# Swapping side chains on a helical minibinder

The starting design is an 80-residue minibinder with three helices, set against a DUF2846 domain-containing protein from Anaeromyxobacter. All three helices meet a largely hydrophobic helix near the target's N terminus, and the first two also reach a nearby target loop. Nothing here was measured: every structure and outcome comes from structure prediction.

Target sequence: MRGVATRALGAALRASLLAAALAGAAAQAGEPAAGAPPAGGQARPRPPRATAAAEAARWHARHGHYFERNWGVDVVGVRRVSSGYMLRFNYRVVDPGRAAALTDRKVRPYLIDEATHTALAVPAMENVGELRQVAPLEPNRTYFMIFGNPGGLVRKGGHVTLVIGNFRAEGLVVD

Starting design: MKKMTEKELEALLKKFKKTAKEFVETFLKLEAIEDKNSEEAQDLQVRFYELLNQLQNMAVAFAIDGTFQKAMDVVDEVFD

Backbone model:
């Protein structure tokens, strides 16, 4: 017989699968909302858009000094990983003392899809840990957090807000 | 329609069982790693959550098909 940890994993898995099944079945049952307006495909006219890299550079020019000054980090960006089913946030530590706030294990990070307002979490399960670096902070080193992106909800070019307690970075562009 | 044939159900249960076994194996490899901050541990963590997502998606399919209990029987078997 495997140890106590394997038994706990089995229980956690069963609970997770039941929760997923109930959520999926409920969504299926409520699918035909006769009065729901179609999702508006009406895009408002916008000025010519720059590439994701150009948008990230403009974001950094507008906001980068604030995060460096107040939080001790250079916000690098968010990109799709695992074929789009996860989103990786990278930041470079400038001042470890100020950046320590981003690594508080008691504070859960969230990545909010601005289009749908869906909150995406760092995956975590008991005895496995989080997809989040919490190693000792060193100046000029880049660190990551990875968020689940079920169904590939957030696509390339999407906009997200990162929230970690009082840390808030709005308008991040997903690459 | 979302109802599976008997052959489709058998194939999905086989895939579900294989995925659940890999899920347990990945957990055990991660538990055995001394340095939880190593790249190897981080790669296993990513794989663990990928497998969980696959199992959850299949569980939804079983629930829609009305065969969710068969999936739970497989979980019982894998963890036995």
């Amino acid at each position: 017989m495997r140890g106590v940890a394997t038994r706990a994993l089995g229980a956690a898995l069963r609970a997770s699968l039941l929760a997923a099944a109930l959520a999926g079945a409920a969504a299926q049952a409520g699918e035909p909302a006769a009065g729901a307006p179609p999702a508006g495909g009406q895009a408002r006219p916008r000025p010519p858009r720059a590439t994701a890299a150009a948008e990230a550079a403009r974001w950094h020019a507008r906001h980068g000094h604030y995060f460096e000054r107040n939080w001790g980090v250079d916000v690098v960006g968010v990109r799709r990983v695992s074929s789009g089913y996860m989103l990786r946030f990278n930041y470079r530590v400038v001042d470890p003392g100020r950046a320590a706030a981003l690594t508080d294990r008691k504070v859960r990070p969230y990545l909010i899809d601005e289009a749908t307002h869906t909150a995406l979490a760092v995956p975590a399960m008991e005895n496995v840990g989080e997809l989040r670096q919490v190693a000792p902070l060193e100046p000029n080193r880049t660190y990551f957090m990875i968020f689940g992106n079920p169904g590939g909800l957030v696509r390339k070019g999407g906009h997200v807000t990162l929230v970690i307690g009082n840390f808030r970075a709005e308008g991040l562009v997903v690459d | 329609m979302k109802k599976m044939t008997e052959k489709e159900l058998e194939a999905l249960l086989k895939k579900f069982k294989k995925t659940a076994k890999e899920f347990v194996e990945t957990f055990l490899k991660l538990e055995a790693i001394e340095d939880k901050n190593s790249e190897e541990a981080q790669d296993l963590q990513v794989r663990f959550y990928e497998l969980l997502n696959q199992l959850q998606n299949m569980a939804v399919a079983f629930a829609i098909d009305g065969t969710f209990q068969k999936a739970m029987d497989v979980v019982d078997e894998v963890f036995d």

The binder's F23, L55 and F79 gather around the target's L13, while its F27, F48 and Y49 contact V128 in the target loop. Each candidate is made from the best design so far and compared with it.

## The target's helix and neighbouring loop

The first candidate carries F27L and Y49M, and computed binding goes down. Of the target's A5, L9 and V128, the smaller leucine keeps only L9. Methionine lacks the tyrosine's hydrogen bonds to the loop backbone and settles against the target's M86 and I146 as the binder shifts. Either lost ring could be responsible.

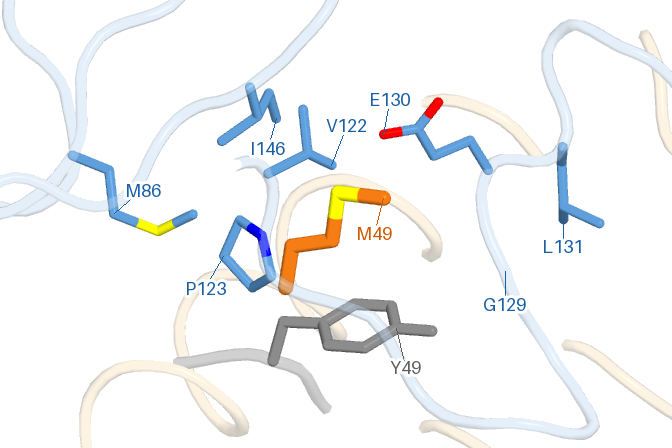
Y49M among target residues including M86, P123 and I146, with the old side chain gray, the new one orange and the target blue. Only one of the repeated predictions is pictured each time, with dashes for its possible hydrogen bonds; the discussion ignores those that don't recur across predictions.

With F16Y and F27Q, the modelled interface deteriorates sharply, and the binder cannot be placed reliably. The original phenylalanines touch the target's L17 and L9, respectively, so added polarity at these oily spots is a plausible cause.

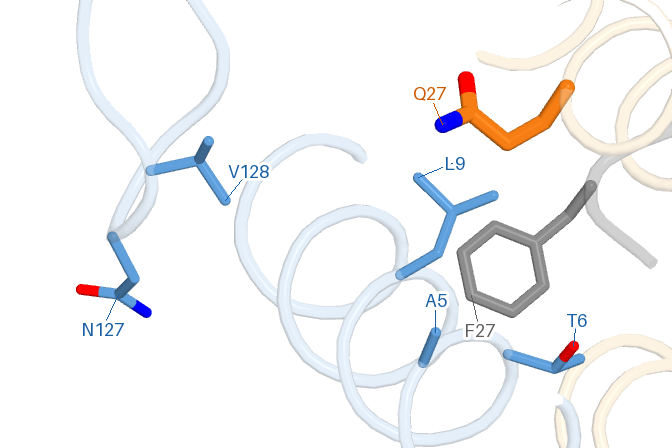
F27Q near the target's A5, L9 and V128.

L30V with L55F leaves computed binding about level. Valine still reaches the target's V128, and phenylalanine adds its L17 to the existing L13 contact. Both swaps stay hydrophobic, which may explain the tolerance. Neither is kept.

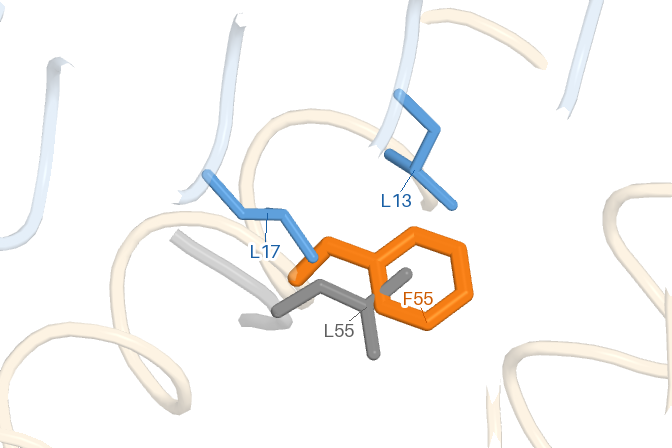
L55F beside the target's L13 and L17.

Together, F27N, E50P, V60F and F79Y are predicted to destabilize the complex. Asparagine retains only the target's L9, and proline, a poor fit within helices, loses the hydrogen bond to its S82. The new rings at 60 and 79 both lie along the target helix, making the first two swaps likelier culprits.

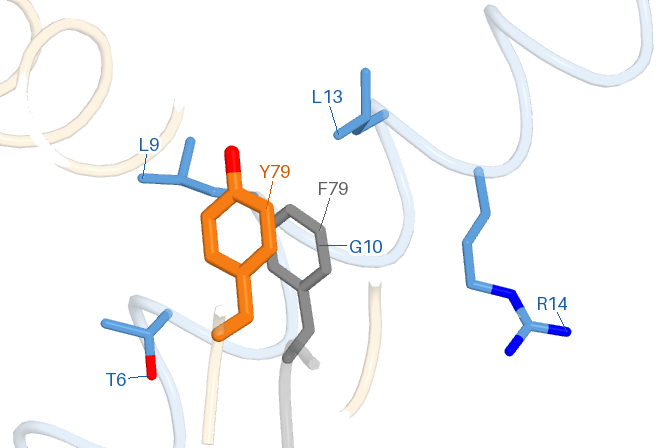
F79Y with the target's T6, L9, G10 and L13.

A63Y and F68I make no clear difference to computed binding. Tyrosine extends from the target's A21 to L22 and A25, whereas isoleucine gives up its L17 and A21 and only grazes L18. Gain and loss may cancel, and the starting design stays.

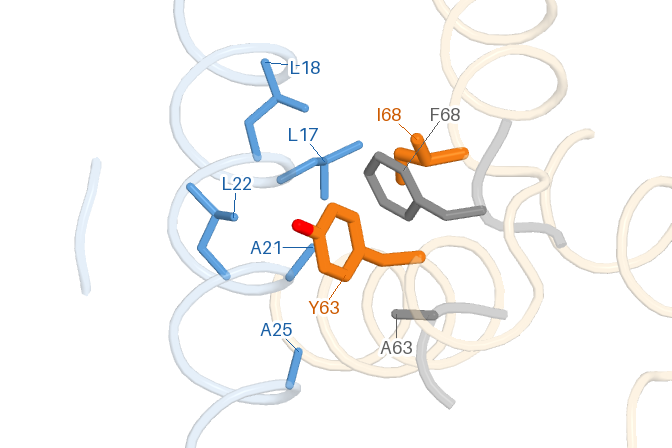
A63Y and F68I along the target helix from L17 to A25.

A candidate with E31Q, V46R, L52I and F79H is far less likely to bind, by the model, which finds no dependable arrangement. The binder's E31 and L52 had only marginal contacts. Putting a charge where V46 meets the target's L131, or polar histidine where F79 covers its L9 and L13, looks more costly.

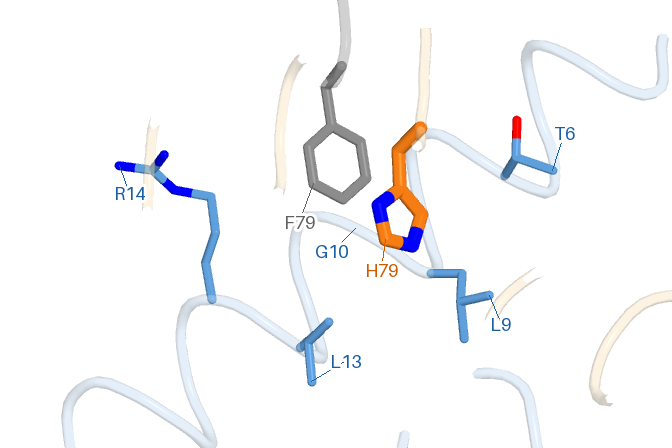
F79H near the target's T6, L9, G10 and L13.

The modelled interface deteriorates with F27M, L28Y, Y49Q and E50T. Threonine preserves the hydrogen bond to the target's S82, and the new tyrosine adds one to its T6. However, glutamine loses the loop backbone bonds, methionine leaves the target's A5 and V128, and the binder moves. As in the first candidate, the rings at 27 and 49 disappear together, so their effects cannot be separated.

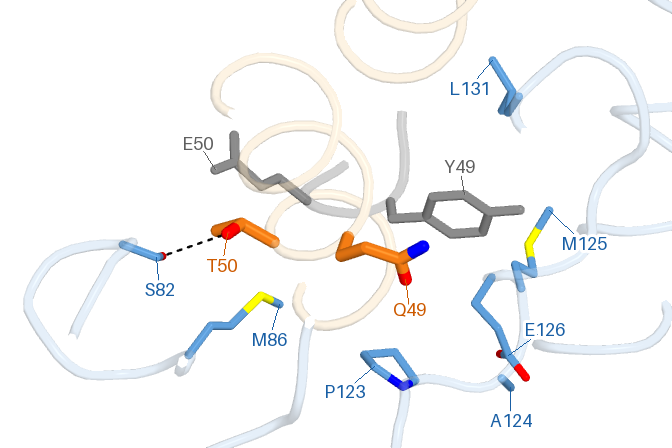
Y49Q and E50T near the target's S82, M86 and P123.

## The target's strands and the helix beside them

N53R alone raises computed binding. The asparagine has no consistent partner, but arginine is long enough to lie against the target's Y85, and its flat, charged end generally suits aromatic rings. Other contacts rearrange too: the binder's F23 gains the target's M125, while its L30 and Q45 release V128. The benefit may therefore extend beyond Y85. This becomes the best design so far.

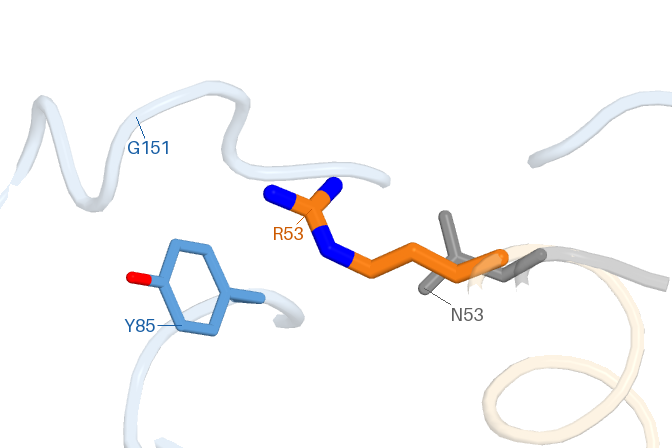
N53R with the target's Y85 and G151.

Adding Q42H and M72Q leaves the modelled interface about as good as before. Histidine trades a hydrogen bond to the target's N90 for one to R88 and keeps touching F144. Glutamine at 72 loses the methionine's hold on the target's R14 and L17, possibly offsetting any gain. The pair is dropped.

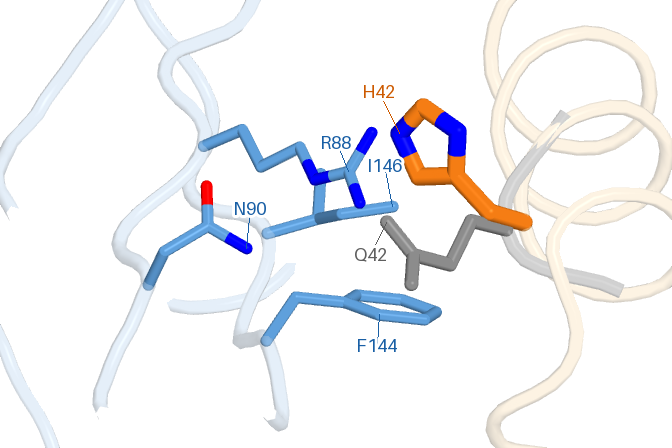
Q42H among the target's R88, N90, F144 and I146.

Q42R with A59T is predicted to destabilize the complex. Arginine loses the bond to the target's N90 and brings a positive charge close to its R88. Threonine keeps the alanine's contact with the target's L17, so repulsion is the more evident explanation, though unproven.

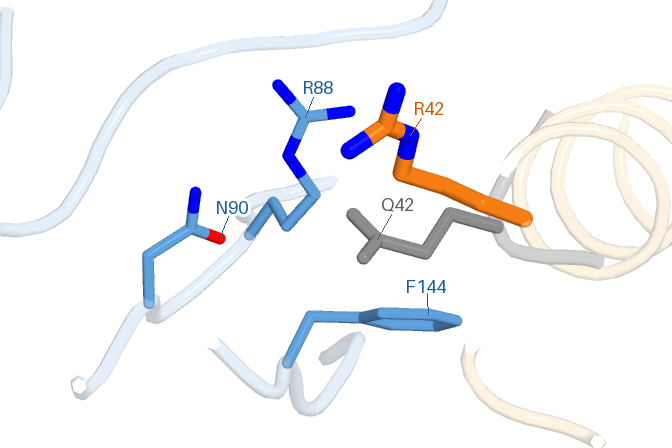
Q42R beside the target's R88, N90 and F144.

Computed binding falls steeply with L55R and F68M, and no trustworthy complex emerges. The leucine had rested on the target's L13, and the phenylalanine on its L17, L18 and A21. Since hydrophobic replacements were tolerated at both positions earlier, suspicion falls on the charge at 55.

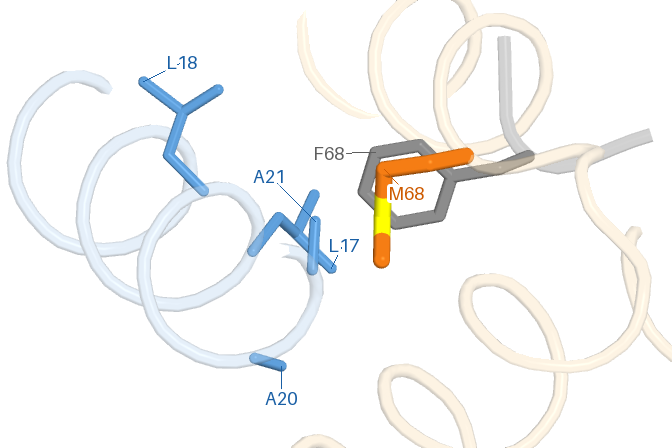
F68M near the target's L17, L18, A20 and A21.

With E31K, D43Q, Q45Y and Y49F, the modelled interface improves. Lysine removes a negative charge near the target's E130, along with a backbone hydrogen bond, and touches its A5. Glutamine at 43 gives up a salt bridge to the target's R88. Tyrosine at 45 spreads over the target's L131, F144 and I146, where glutamine had touched F144 and bonded to the L131 backbone. Phenylalanine at 49 keeps the target's M86 and P123 and exchanges I146 for M125. Better hydrophobic coverage and less repulsion could both contribute, and all four swaps carry forward.

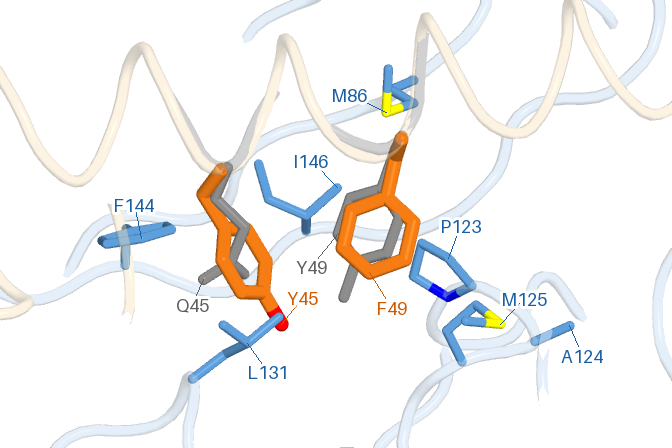
Y49F and Q45Y with target residues including M86, P123, L131 and F144.

## The rim and centre of the interface

A59F has little effect on computed binding. The ring reaches beyond the target's L17 to L18 and A21, but the binder's F16, Q56 and A63 lose contacts there. It seems merely to take over its neighbours' work, and alanine stays.

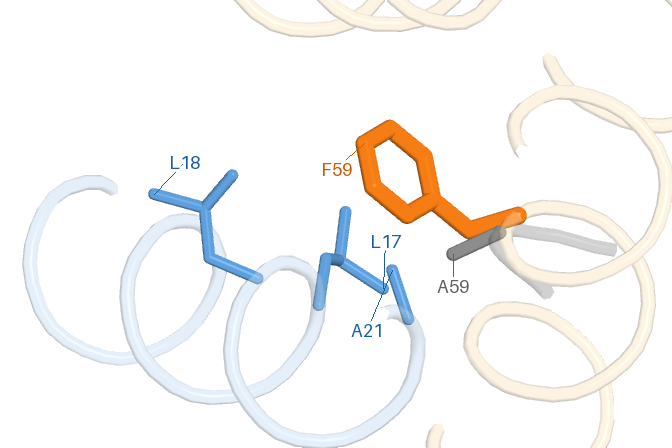
A59F against the target's L17, L18 and A21.

N37V plus I64Y makes the design more likely to bind, by the model. Valine, in a binder loop, keeps the asparagine's contact with the target's Y143 and adds R141. Nearby, the binder's E39 gains a salt bridge to the target's R88, and its Q42 a hydrogen bond to N90. Tyrosine only brushes the target's Q28, which isoleucine had rested against, so the contacts point toward valine without isolating it. Both swaps join the best design so far.

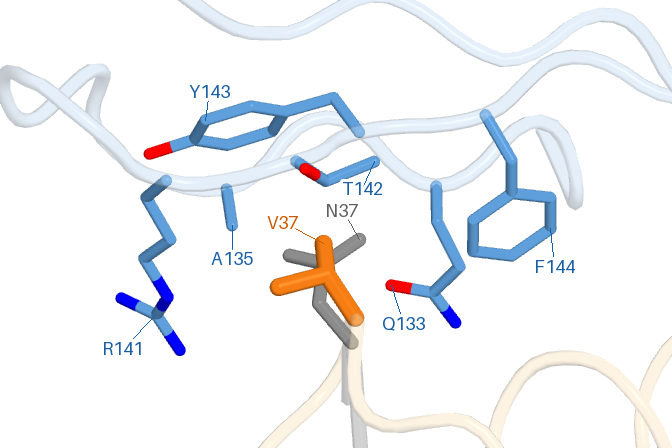
N37V near the target's R141, T142, Y143 and F144.

L52T and M72E send computed binding down. Threonine still touches the target's M125, though with less hydrophobic surface. Glutamate loses the target's L17 and scarcely meets R14, despite their opposite charges. Because M72Q lost those contacts without an overall penalty, the cause may be the new charge or the threonine.

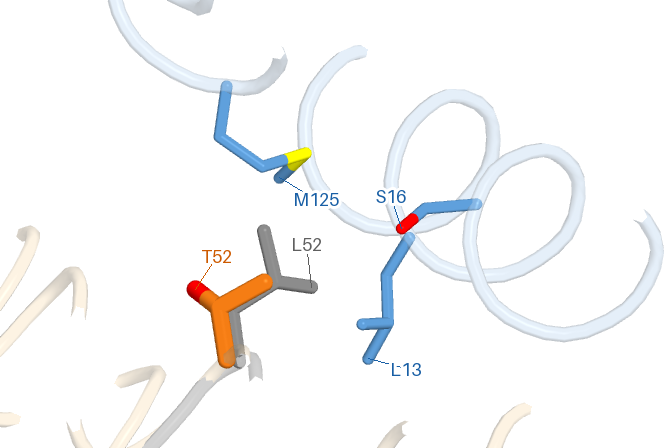
L52T with the target's L13, S16 and M125.

By itself, Y45R is predicted to destabilize the complex. Tyrosine, here bonded to the target's L131 backbone, covers its F144 and I146. Arginine turns toward the target's V128 and G129 instead, and the binder's D35 and V37 lose their contacts with the target's R141 and Y143. The ring apparently helps anchor the binder to the strands.

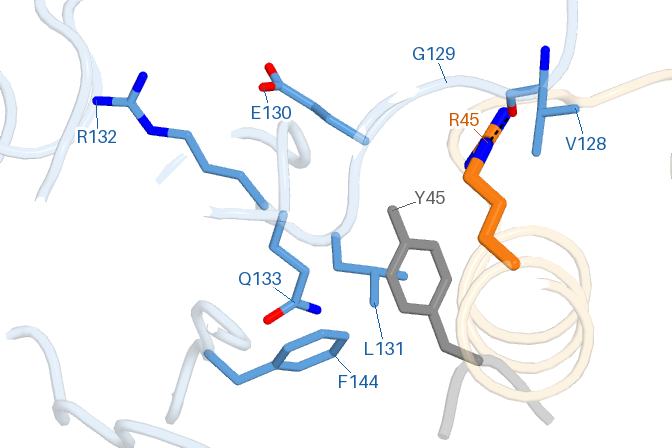
Y45R among target residues including V128, G129, L131 and F144.

F23S with Y64R makes the modelled interface deteriorate greatly. Arginine makes firmer contact with the target's Q28 than tyrosine does. Small, polar serine, however, abandons the target's L9, L13 and M125, probably leaving a hole between its helix and loop.

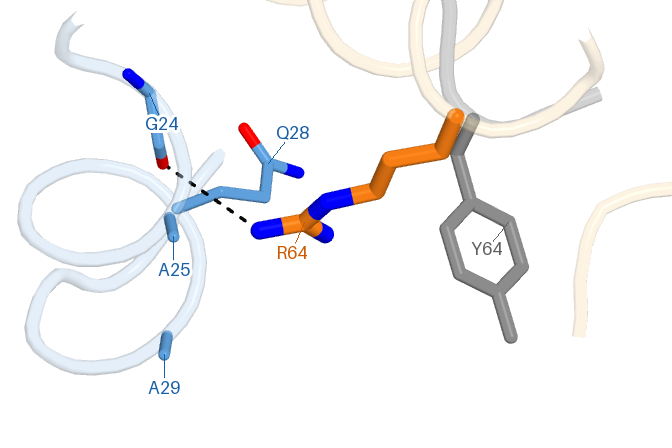
Y64R near the target's G24, A25, Q28 and A29.

## What this target asks of a binder

The best design overall carries E31K, N37V, D43Q, Q45Y, Y49F, N53R and I64Y. Its interface is confidently modelled, and its predicted binding is far better than the starting design's.

Final design: MKKMTEKELEALLKKFKKTAKEFVETFLKLKAIEDKVSEEAQQLYVRFFELLRQLQNMAVAFAYDGTFQKAMDVVDEVFD

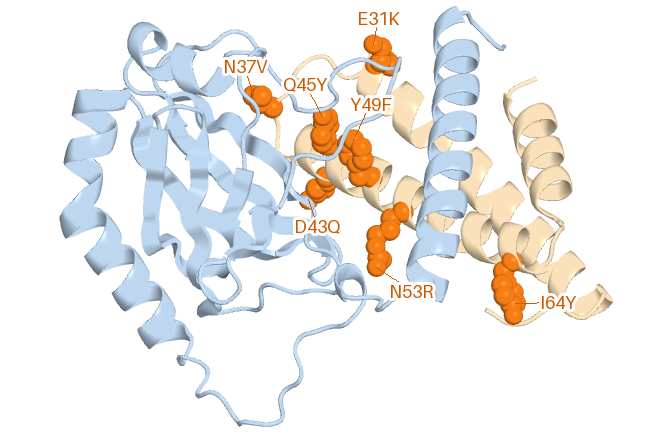
The final complex, with the target pale blue, the binder pale orange and side chains that differ from the start as orange spheres.

Along the target's helix, the predictions favor a hydrophobic surface: rings at binder positions 23, 27 and 79, and leucine or phenylalanine at 55, covering the target's L9 and L13. Extra bulk at 59 brings no clear benefit.

On the strands, they favor tyrosine at binder position 45 over the target's F144 and I146, a ring at 49 against its M86 and P123, and arginine at 53 beside its Y85. At the edge, the preferred design has valine at 37 by the target's Y143 and an uncharged hydrogen-bonding residue at 42 near its R88.

The predictions argue against small or polar replacements for the central rings, a charge at binder position 55, and arginine at 42 or 45. The evidence is most direct at 45 and 53, each tested by a single swap, while most other preferences are inferred from swaps made together.